The site on this bacterial acetyltransferase poses a problem of mixed chemistry. A helix presents phenylalanine, leucine and isoleucine side chains with a lysine among them, and next to it lies a loop bearing an arginine and polar backbone groups. A binder has to cover the oily surface while finding partners for any polar groups it takes away from water.

The target sequence is: MTNRFGNYVLDIELFFLWIVGYIPSHFIRKLIYLIAGIKLGRSSTFHMGARFYQPKNISIGEDTIIGDHAFIDGRARVSIGSHTDIASQLMIYNSEHDLDSLDFNAIEEPVTIGDYCFIGPRVIIMPGVKIGDGAVVAGGAVVTKDVPNGSIVGGVPAKLIGERQHKKYQYRLGRPRLFQ

The starting minibinder is: SHREKIGEMIAKLLDRVLELNPSPMNYRLKRQLEKAHAEGNKAGMIFTLTQIGYINEEVSDDALDVIREVLDQ

Folding the sequences together gives this model.
Amino acid sequence: MTNRFGNYVLDIELFFLWIVGYIPSHFIRKLIYLIAGIKLGRSSTFHMGARFYQPKNISIGEDTIIGDHAFIDGRARVSIGSHTDIASQLMIYNSEHDLDSLDFNAIEEPVTIGDYCFIGPRVIIMPGVKIGDGAVVAGGAVVTKDVPNGSIVGGVPAKLIGERQHKKYQYRLGRPRLFQ
Amino acid sequence: SHREKIGEMIAKLLDRVLELNPSPMNYRLKRQLEKAHAEGNKAGMIFTLTQIGYINEEVSDDALDVIREVLDQ
Repeated sequence: MTNRFGNYVLDIELFFLWIVGYIPSHFIRKLIYLIAGIKLGRSSTFHMGARFYQPKNISIGEDTIIGDHAFIDGRARVSIGSHTDIASQLMIYNSEHDLDSLDFNAIEEPVTIGDYCFIGPRVIIMPGVKIGDGAVVAGGAVVTKDVPNGSIVGGVPAKLIGERQHKKYQYRLGRPRLFQ
Repeated sequence: SHREKIGEMIAKLLDRVLELNPSPMNYRLKRQLEKAHAEGNKAGMIFTLTQIGYINEEVSDDALDVIREVLDQ
């Protein structure tokens, strides 16, 4: 049985966080996201226009940049590591309906993105996907399966297209952006 | 204790702020924050920490860390 009051509260939260996403100050957006329950590490930021479900289930490491207009569905846990550079329009879905269940129940599977990753623009990450440390996801990819550490994947559905040549990840993003 | 931890974080933040920018505004914010903490004024601490973090970009993450701790009380 759906709780109508609960749905109304969710709609208000989504609308408020959507409006907040367009405040141009990084500090004010981060403050409001902190209050909403997002765990956002030091030197990390969401660029403008981000949208969230269930911000309390979303955790971002240190020195991570998430490009503008990201959509992150936190109905299951979403963890994004440190030193990871994510371009515009990331979409993380971590909920789907179980087509094989008699009740058509929602299945909520956590999504993990590791440390030192590069995620290109307009990437879609499907429920339950684990993207390993140092992985690179080419722009426009739809990631339906786990990505091993240091792998480069691309396409729809994403497939292995290479591996990174250097395996020691010690850089800091500072303020440089991967696709600037 | 939580209150003592917050006091230590505040002292460290304010020392850093005044080391970087000993302006009349930052001295006023120091007094304001110390008063709010002494009174247990949670809203006053968050408001003042927001002012400090917004004005003093170099300590913005430090201000957010203190705000998080105040909210966890």

All structures and outcomes here are predictions from a structural model, plausible but untested by experiment.

The binder starts with its third and fourth helices against the site. From helix 3, T50 meets target L31, and Y54 meets target F27 and I28. Helix 4 lays S60, L64, I67 and R68 along the target helix, while its D61 pairs with target K30, and its D62 and D65 with target R42.

The first mutant swaps D to E at position 61, where the aspartate forms a salt bridge with target K30, leans on R42 and hydrogen-bonds to the backbone of S43. For the binder carrying this swap, predicted association is favored over the starting design. The glutamate keeps those contacts and adds a backbone hydrogen bond to target R42. Farther along, binder R68 now engages target G41, and binder L71 meets target L34. The extra methylene probably lets helix 4 settle more comfortably without giving up the charge pair. This becomes the running best.

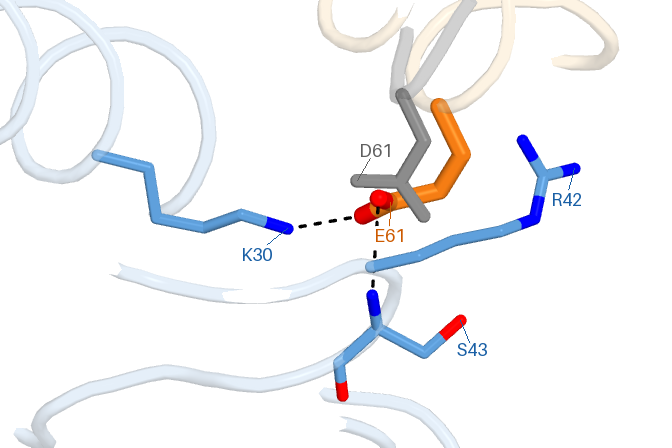
The D to E swap at position 61, with the old side chain in gray, the new one in orange, and target K30, R42 and S43 in blue. These views use one predicted model apiece and draw its polar contacts as dashes; only those that persist from model to model count as bonds in the text.

The next mutant combines Y to I at position 54 with R to Y at position 68. Binder Y54 rests on target F27 and I28, while binder R68 lies against target L34 and G41 and hydrogen-bonds to the backbone of L40 and G41. If these swaps are made, the binder is predicted to bind worse. I54 keeps the same partners, whereas Y68 touches target L34 and K39 and makes no backbone hydrogen bonds. Binder E61 also trades its bond to target R42 for one to H26. I suspect the loss of arginine's hold on the loop, though the swaps are not separated. Neither is kept.

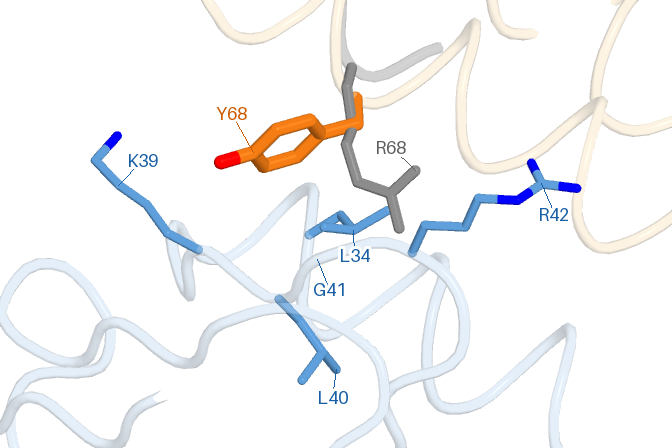
The R to Y swap at position 68, with target L34, K39, L40, G41 and R42.

Now take Y to W at position 54 alone, again replacing the ring that covers target F27 and I28. The predicted binding outlook is neutral. Tryptophan retains both contacts and reaches target S25, but the added surface apparently buys little, so tyrosine stays.

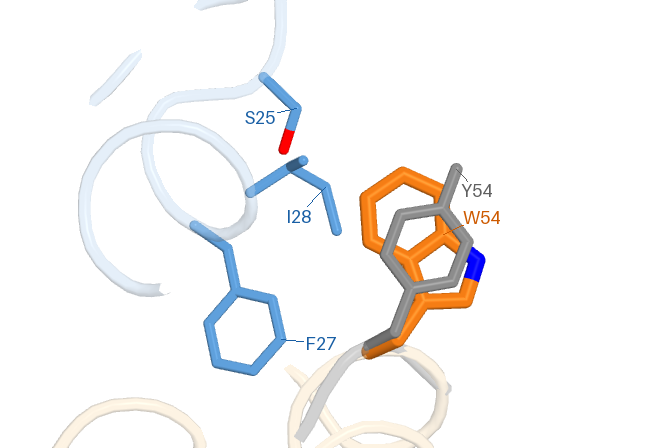
The Y to W swap at position 54, with target S25, F27 and I28.

Swapping E to N at position 61 replaces the glutamate that engages target K30, R42 and S43. For this mutant, computed association is strongly disfavored relative to the running best. No reliable bound arrangement emerges, so there are no new contacts to read. Asparagine is shorter and neutral, and losing the charge opposite target K30 is a likely cause. Glutamate remains.

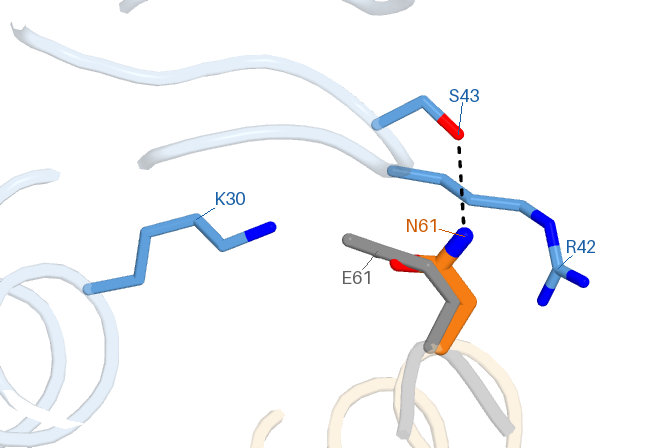
The E to N swap at position 61, with target K30, R42 and S43.

One turn along helix 4 comes L to F at position 64, where leucine sits against target F27 and K30. With this swap, the binder is expected to bind about equally well. The ring extends to target L31 and L34, but binder R68 loses its hydrogen bond to target G41 and comes near the like charge of target K30. Gain and cost may cancel, and leucine is retained.

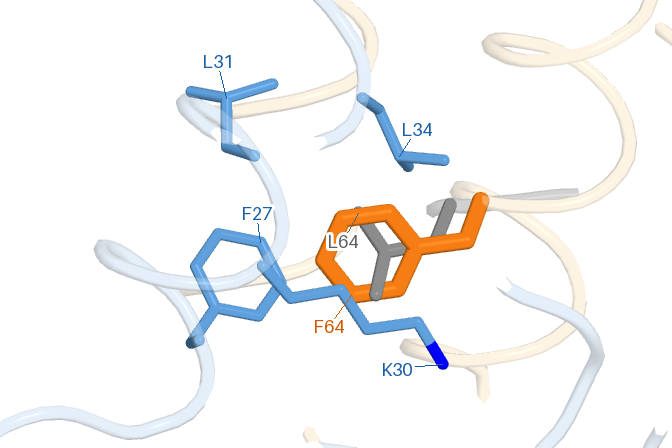
The L to F swap at position 64, with target F27, K30, L31 and L34.

Another mutant pairs R to E at position 68 with L to R at position 71. The original arginine spans target L34 and the loop backbone, and the leucine touches target L34 and I35. The predicted binding outlook is strongly negative. The binder cannot be placed with confidence. Glutamate cannot donate hydrogen bonds as arginine does, and R71 would bring a charge to an oily patch, so either could be responsible. Both are dropped.

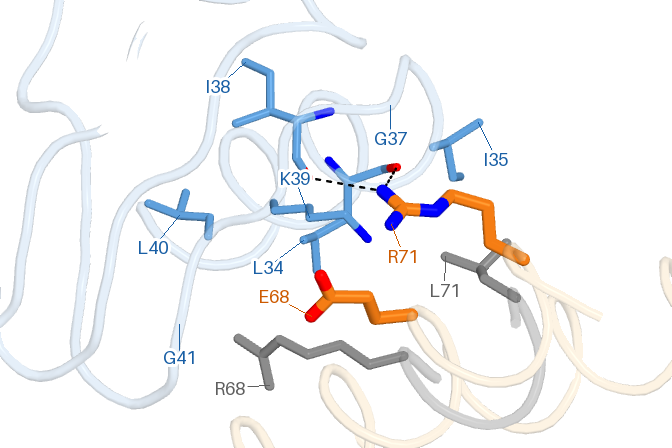
The R to E swap at position 68 and L to R at position 71, with target L34, I35 and G37 through G41.

With D to E at position 65, the residue replaced is an aspartate salt-bridged to target R42. Modelled association for this binder is disfavored relative to the running best. The bridge survives, but binder E61 lets go of target R42, and binder R68 loses its hydrogen bond to target G41. New contacts from binder E61 and L64, to target H26 and L34 respectively, seem not to compensate. The longer acid may nudge the helix away from the loop, and aspartate stays.

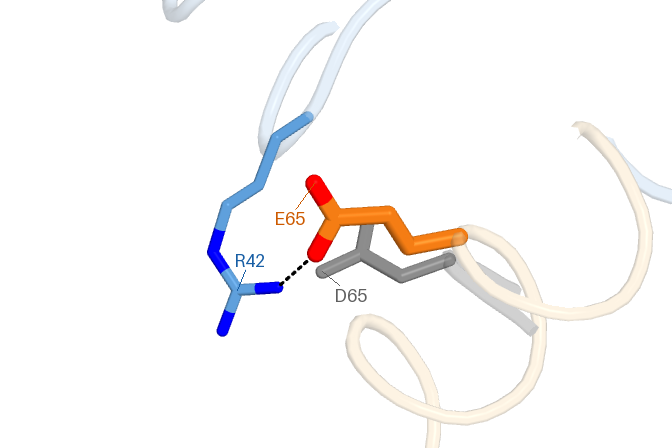
The D to E swap at position 65, with target R42.

Next, T to W at position 50 accompanies R to F at position 68. The threonine touches target L31, and the arginine holds target L34, L40 and G41. If both swaps are made, predicted binding is far worse. No convincing complex forms in the model. Tryptophan may crowd the target helix, and phenylalanine has no hydrogen bonds to offer the loop, but the blame cannot be divided. The pair is set aside.

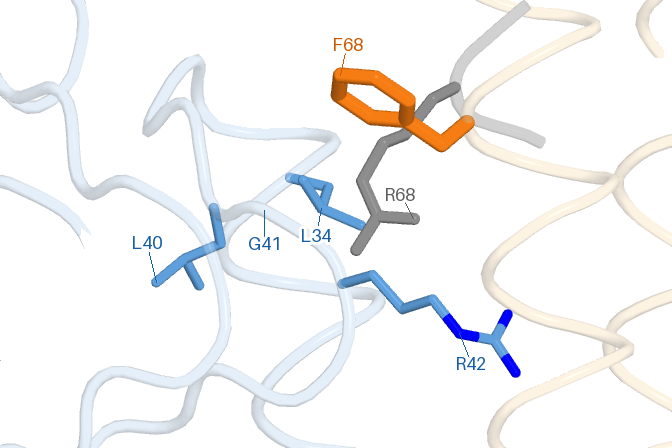
The R to F swap at position 68, with target L34, L40, G41 and R42.

Swapping L to Y at position 71 changes only the leucine that meets target L34 and I35. The computed outlook for binding is very poor. The binder's placement becomes uncertain, so I can only infer that a long, rigid ring with a polar tip fits badly against these aliphatic side chains. Leucine is kept.

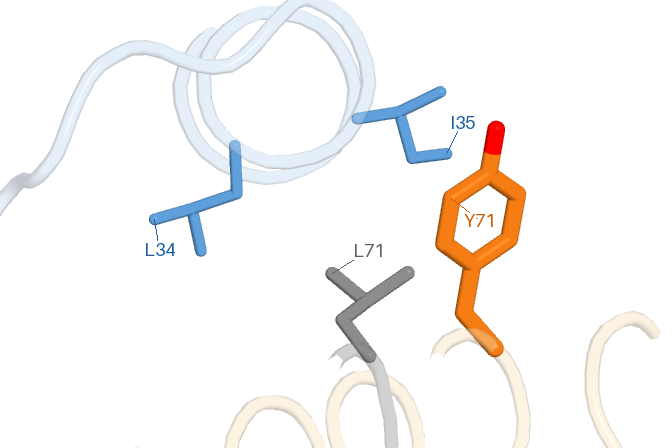
The L to Y swap at position 71, with target L34 and I35.

Back on helix 3, Y to V at position 54 puts a small branched residue where the ring covers target F27 and I28. For the binder carrying valine, predicted association is on par with the running best. Only the contact with target F27 remains. Since neither enlarging nor shrinking this side chain matters much, a modest hydrophobic contact may suffice. The running best keeps its tyrosine.

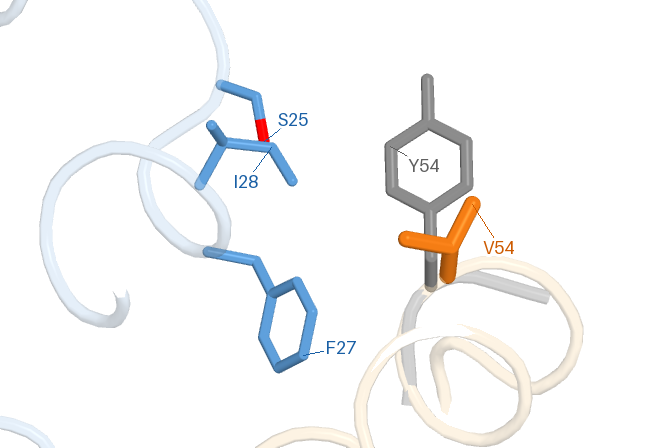
The Y to V swap at position 54, with target S25, F27 and I28.

Consider T to L at position 50, replacing the threonine against target L31. If this swap is made, the binder is expected to bind much worse. The model gives no dependable pose, and the swap is discarded. Leucine suits an oily neighbor chemically, so the likelier trouble is a lack of room between the helices.

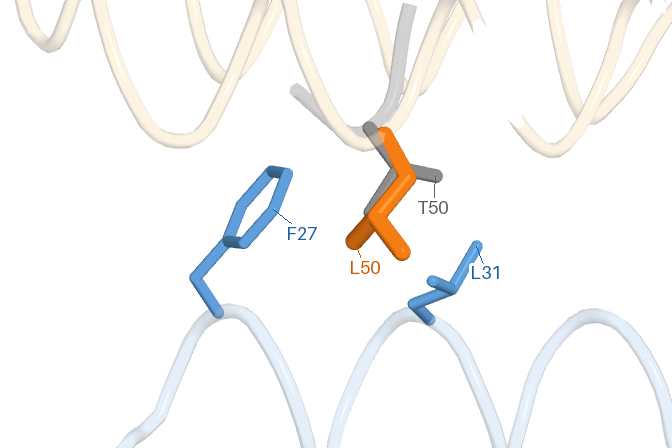
The T to L swap at position 50, with target F27 and L31.

The following mutant swaps T to A at position 50, at that same contact with target L31. The predicted binding outlook is positive. Alanine still touches L31, so the contacts alone do not explain the gain. It may ease crowding or avoid burying a hydroxyl. A50 joins E61 in the running best.

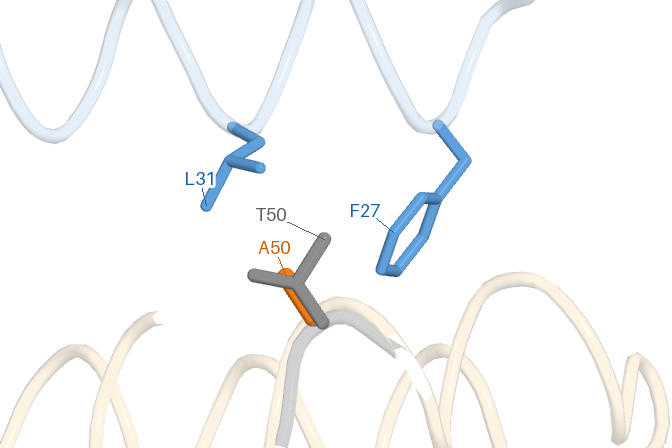
The T to A swap at position 50, with target F27 and L31.

Near the start of helix 4, D to P at position 62 replaces an aspartate paired with target R42. For this mutant, computed association is heavily disfavored relative to the running best. Proline only grazes R42, and binder R68 no longer rests against target G41. The lost salt bridge probably matters, and proline's constrained backbone may also shift the helix. Aspartate is retained.

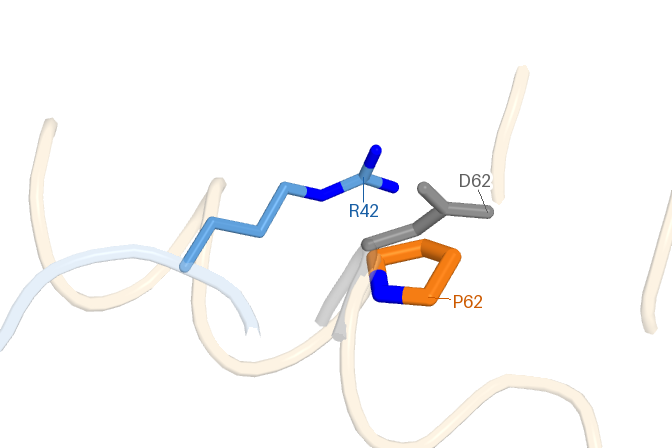
The D to P swap at position 62, with target R42.

Then A to G at position 50 comes with I to V at position 67, both replacing residues that touch target L31. With these swaps, the binder is predicted to bind better. G50 hardly brushes target F27 and L31, while V67 stays on L31. Binder I46 now reaches target I35, and binder D65 loses its packing against target R42 but keeps the salt bridge. Less bulk may let helix 3 settle closer, though neither swap can be credited alone. Both enter the running best.

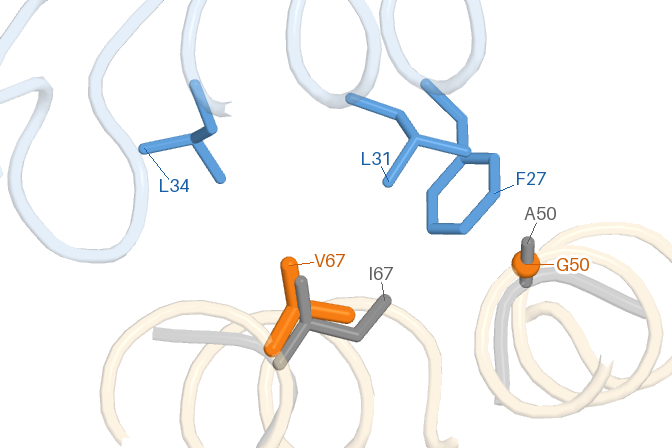
The A to G swap at position 50 and I to V at position 67, with target F27, L31 and L34.

Another pair is S to A at position 60 and R to Q at position 68. The serine touches target F27, and the arginine links target L34 with the loop backbone. The modelled binding outlook is negative. A60 still meets F27, but Q68 makes only glancing contact with target L34, I38, K39 and L40. Gains elsewhere, including a salt bridge from binder D72 to target K39, appear insufficient. Glutamine may be too short to reproduce arginine's hydrogen bonds, although the alanine could contribute. Neither swap is kept.

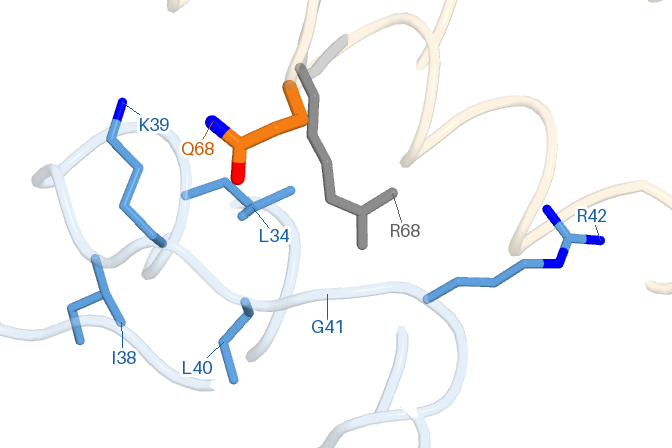
The R to Q swap at position 68, with target L34 and I38 through R42.

Now L to W at position 49 is combined with E to I at position 61. The leucine scarcely reaches target F27, whereas the glutamate engages target K30, R42 and S43. For the binder carrying both, predicted association is strongly disfavored relative to the running best. No trustworthy pose results, and the pair is dropped. Losing the acid is a plausible cause, as with asparagine, but the bulky tryptophan may add to it.

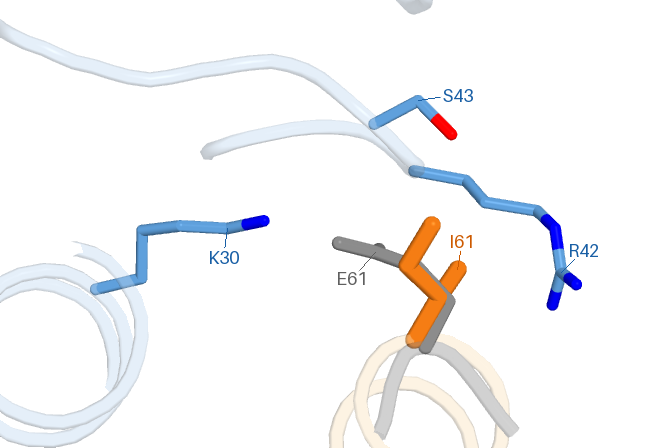
The E to I swap at position 61, laid onto the earlier design's pose, with target K30, R42 and S43.

The best design overall carries G50, E61 and V67. It is predicted to bind far better than the start, with a confidently modelled interface.

Its sequence is: SHREKIGEMIAKLLDRVLELNPSPMNYRLKRQLEKAHAEGNKAGMIFTLGQIGYINEEVSEDALDVVREVLDQ

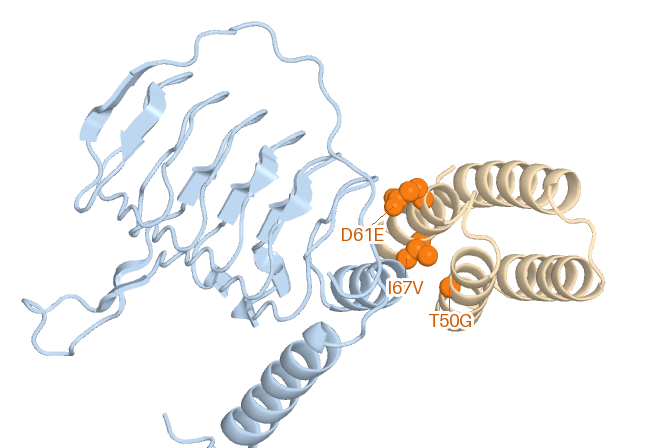
The whole final complex, with the target in pale blue, the binder in pale orange, and side chains that differ from the start as orange spheres.

For this target, the predictions favor a binder that holds the polar groups through helix 4. That means an acid at position 61, preferably glutamate, for target K30 and the S43 backbone, and aspartates at 62 and 65 for target R42. Arginine is favored at 68, where it can lie along target L34 and bond to the backbone of L40 and G41. Every mutant lacking it fares worse, although each also carries a second swap.

Against the target's oily helix, the predictions favor modest side chains: alanine at binder position 50, or glycine there together with valine at 67, and leucine at 71, with I46 reaching target I35. Position 64 accepts leucine or phenylalanine, and 54 accepts tyrosine, tryptophan or valine. The things to avoid are bulk at 50, tyrosine at 71, a neutral residue at 61, proline at 62 and the longer acid at 65.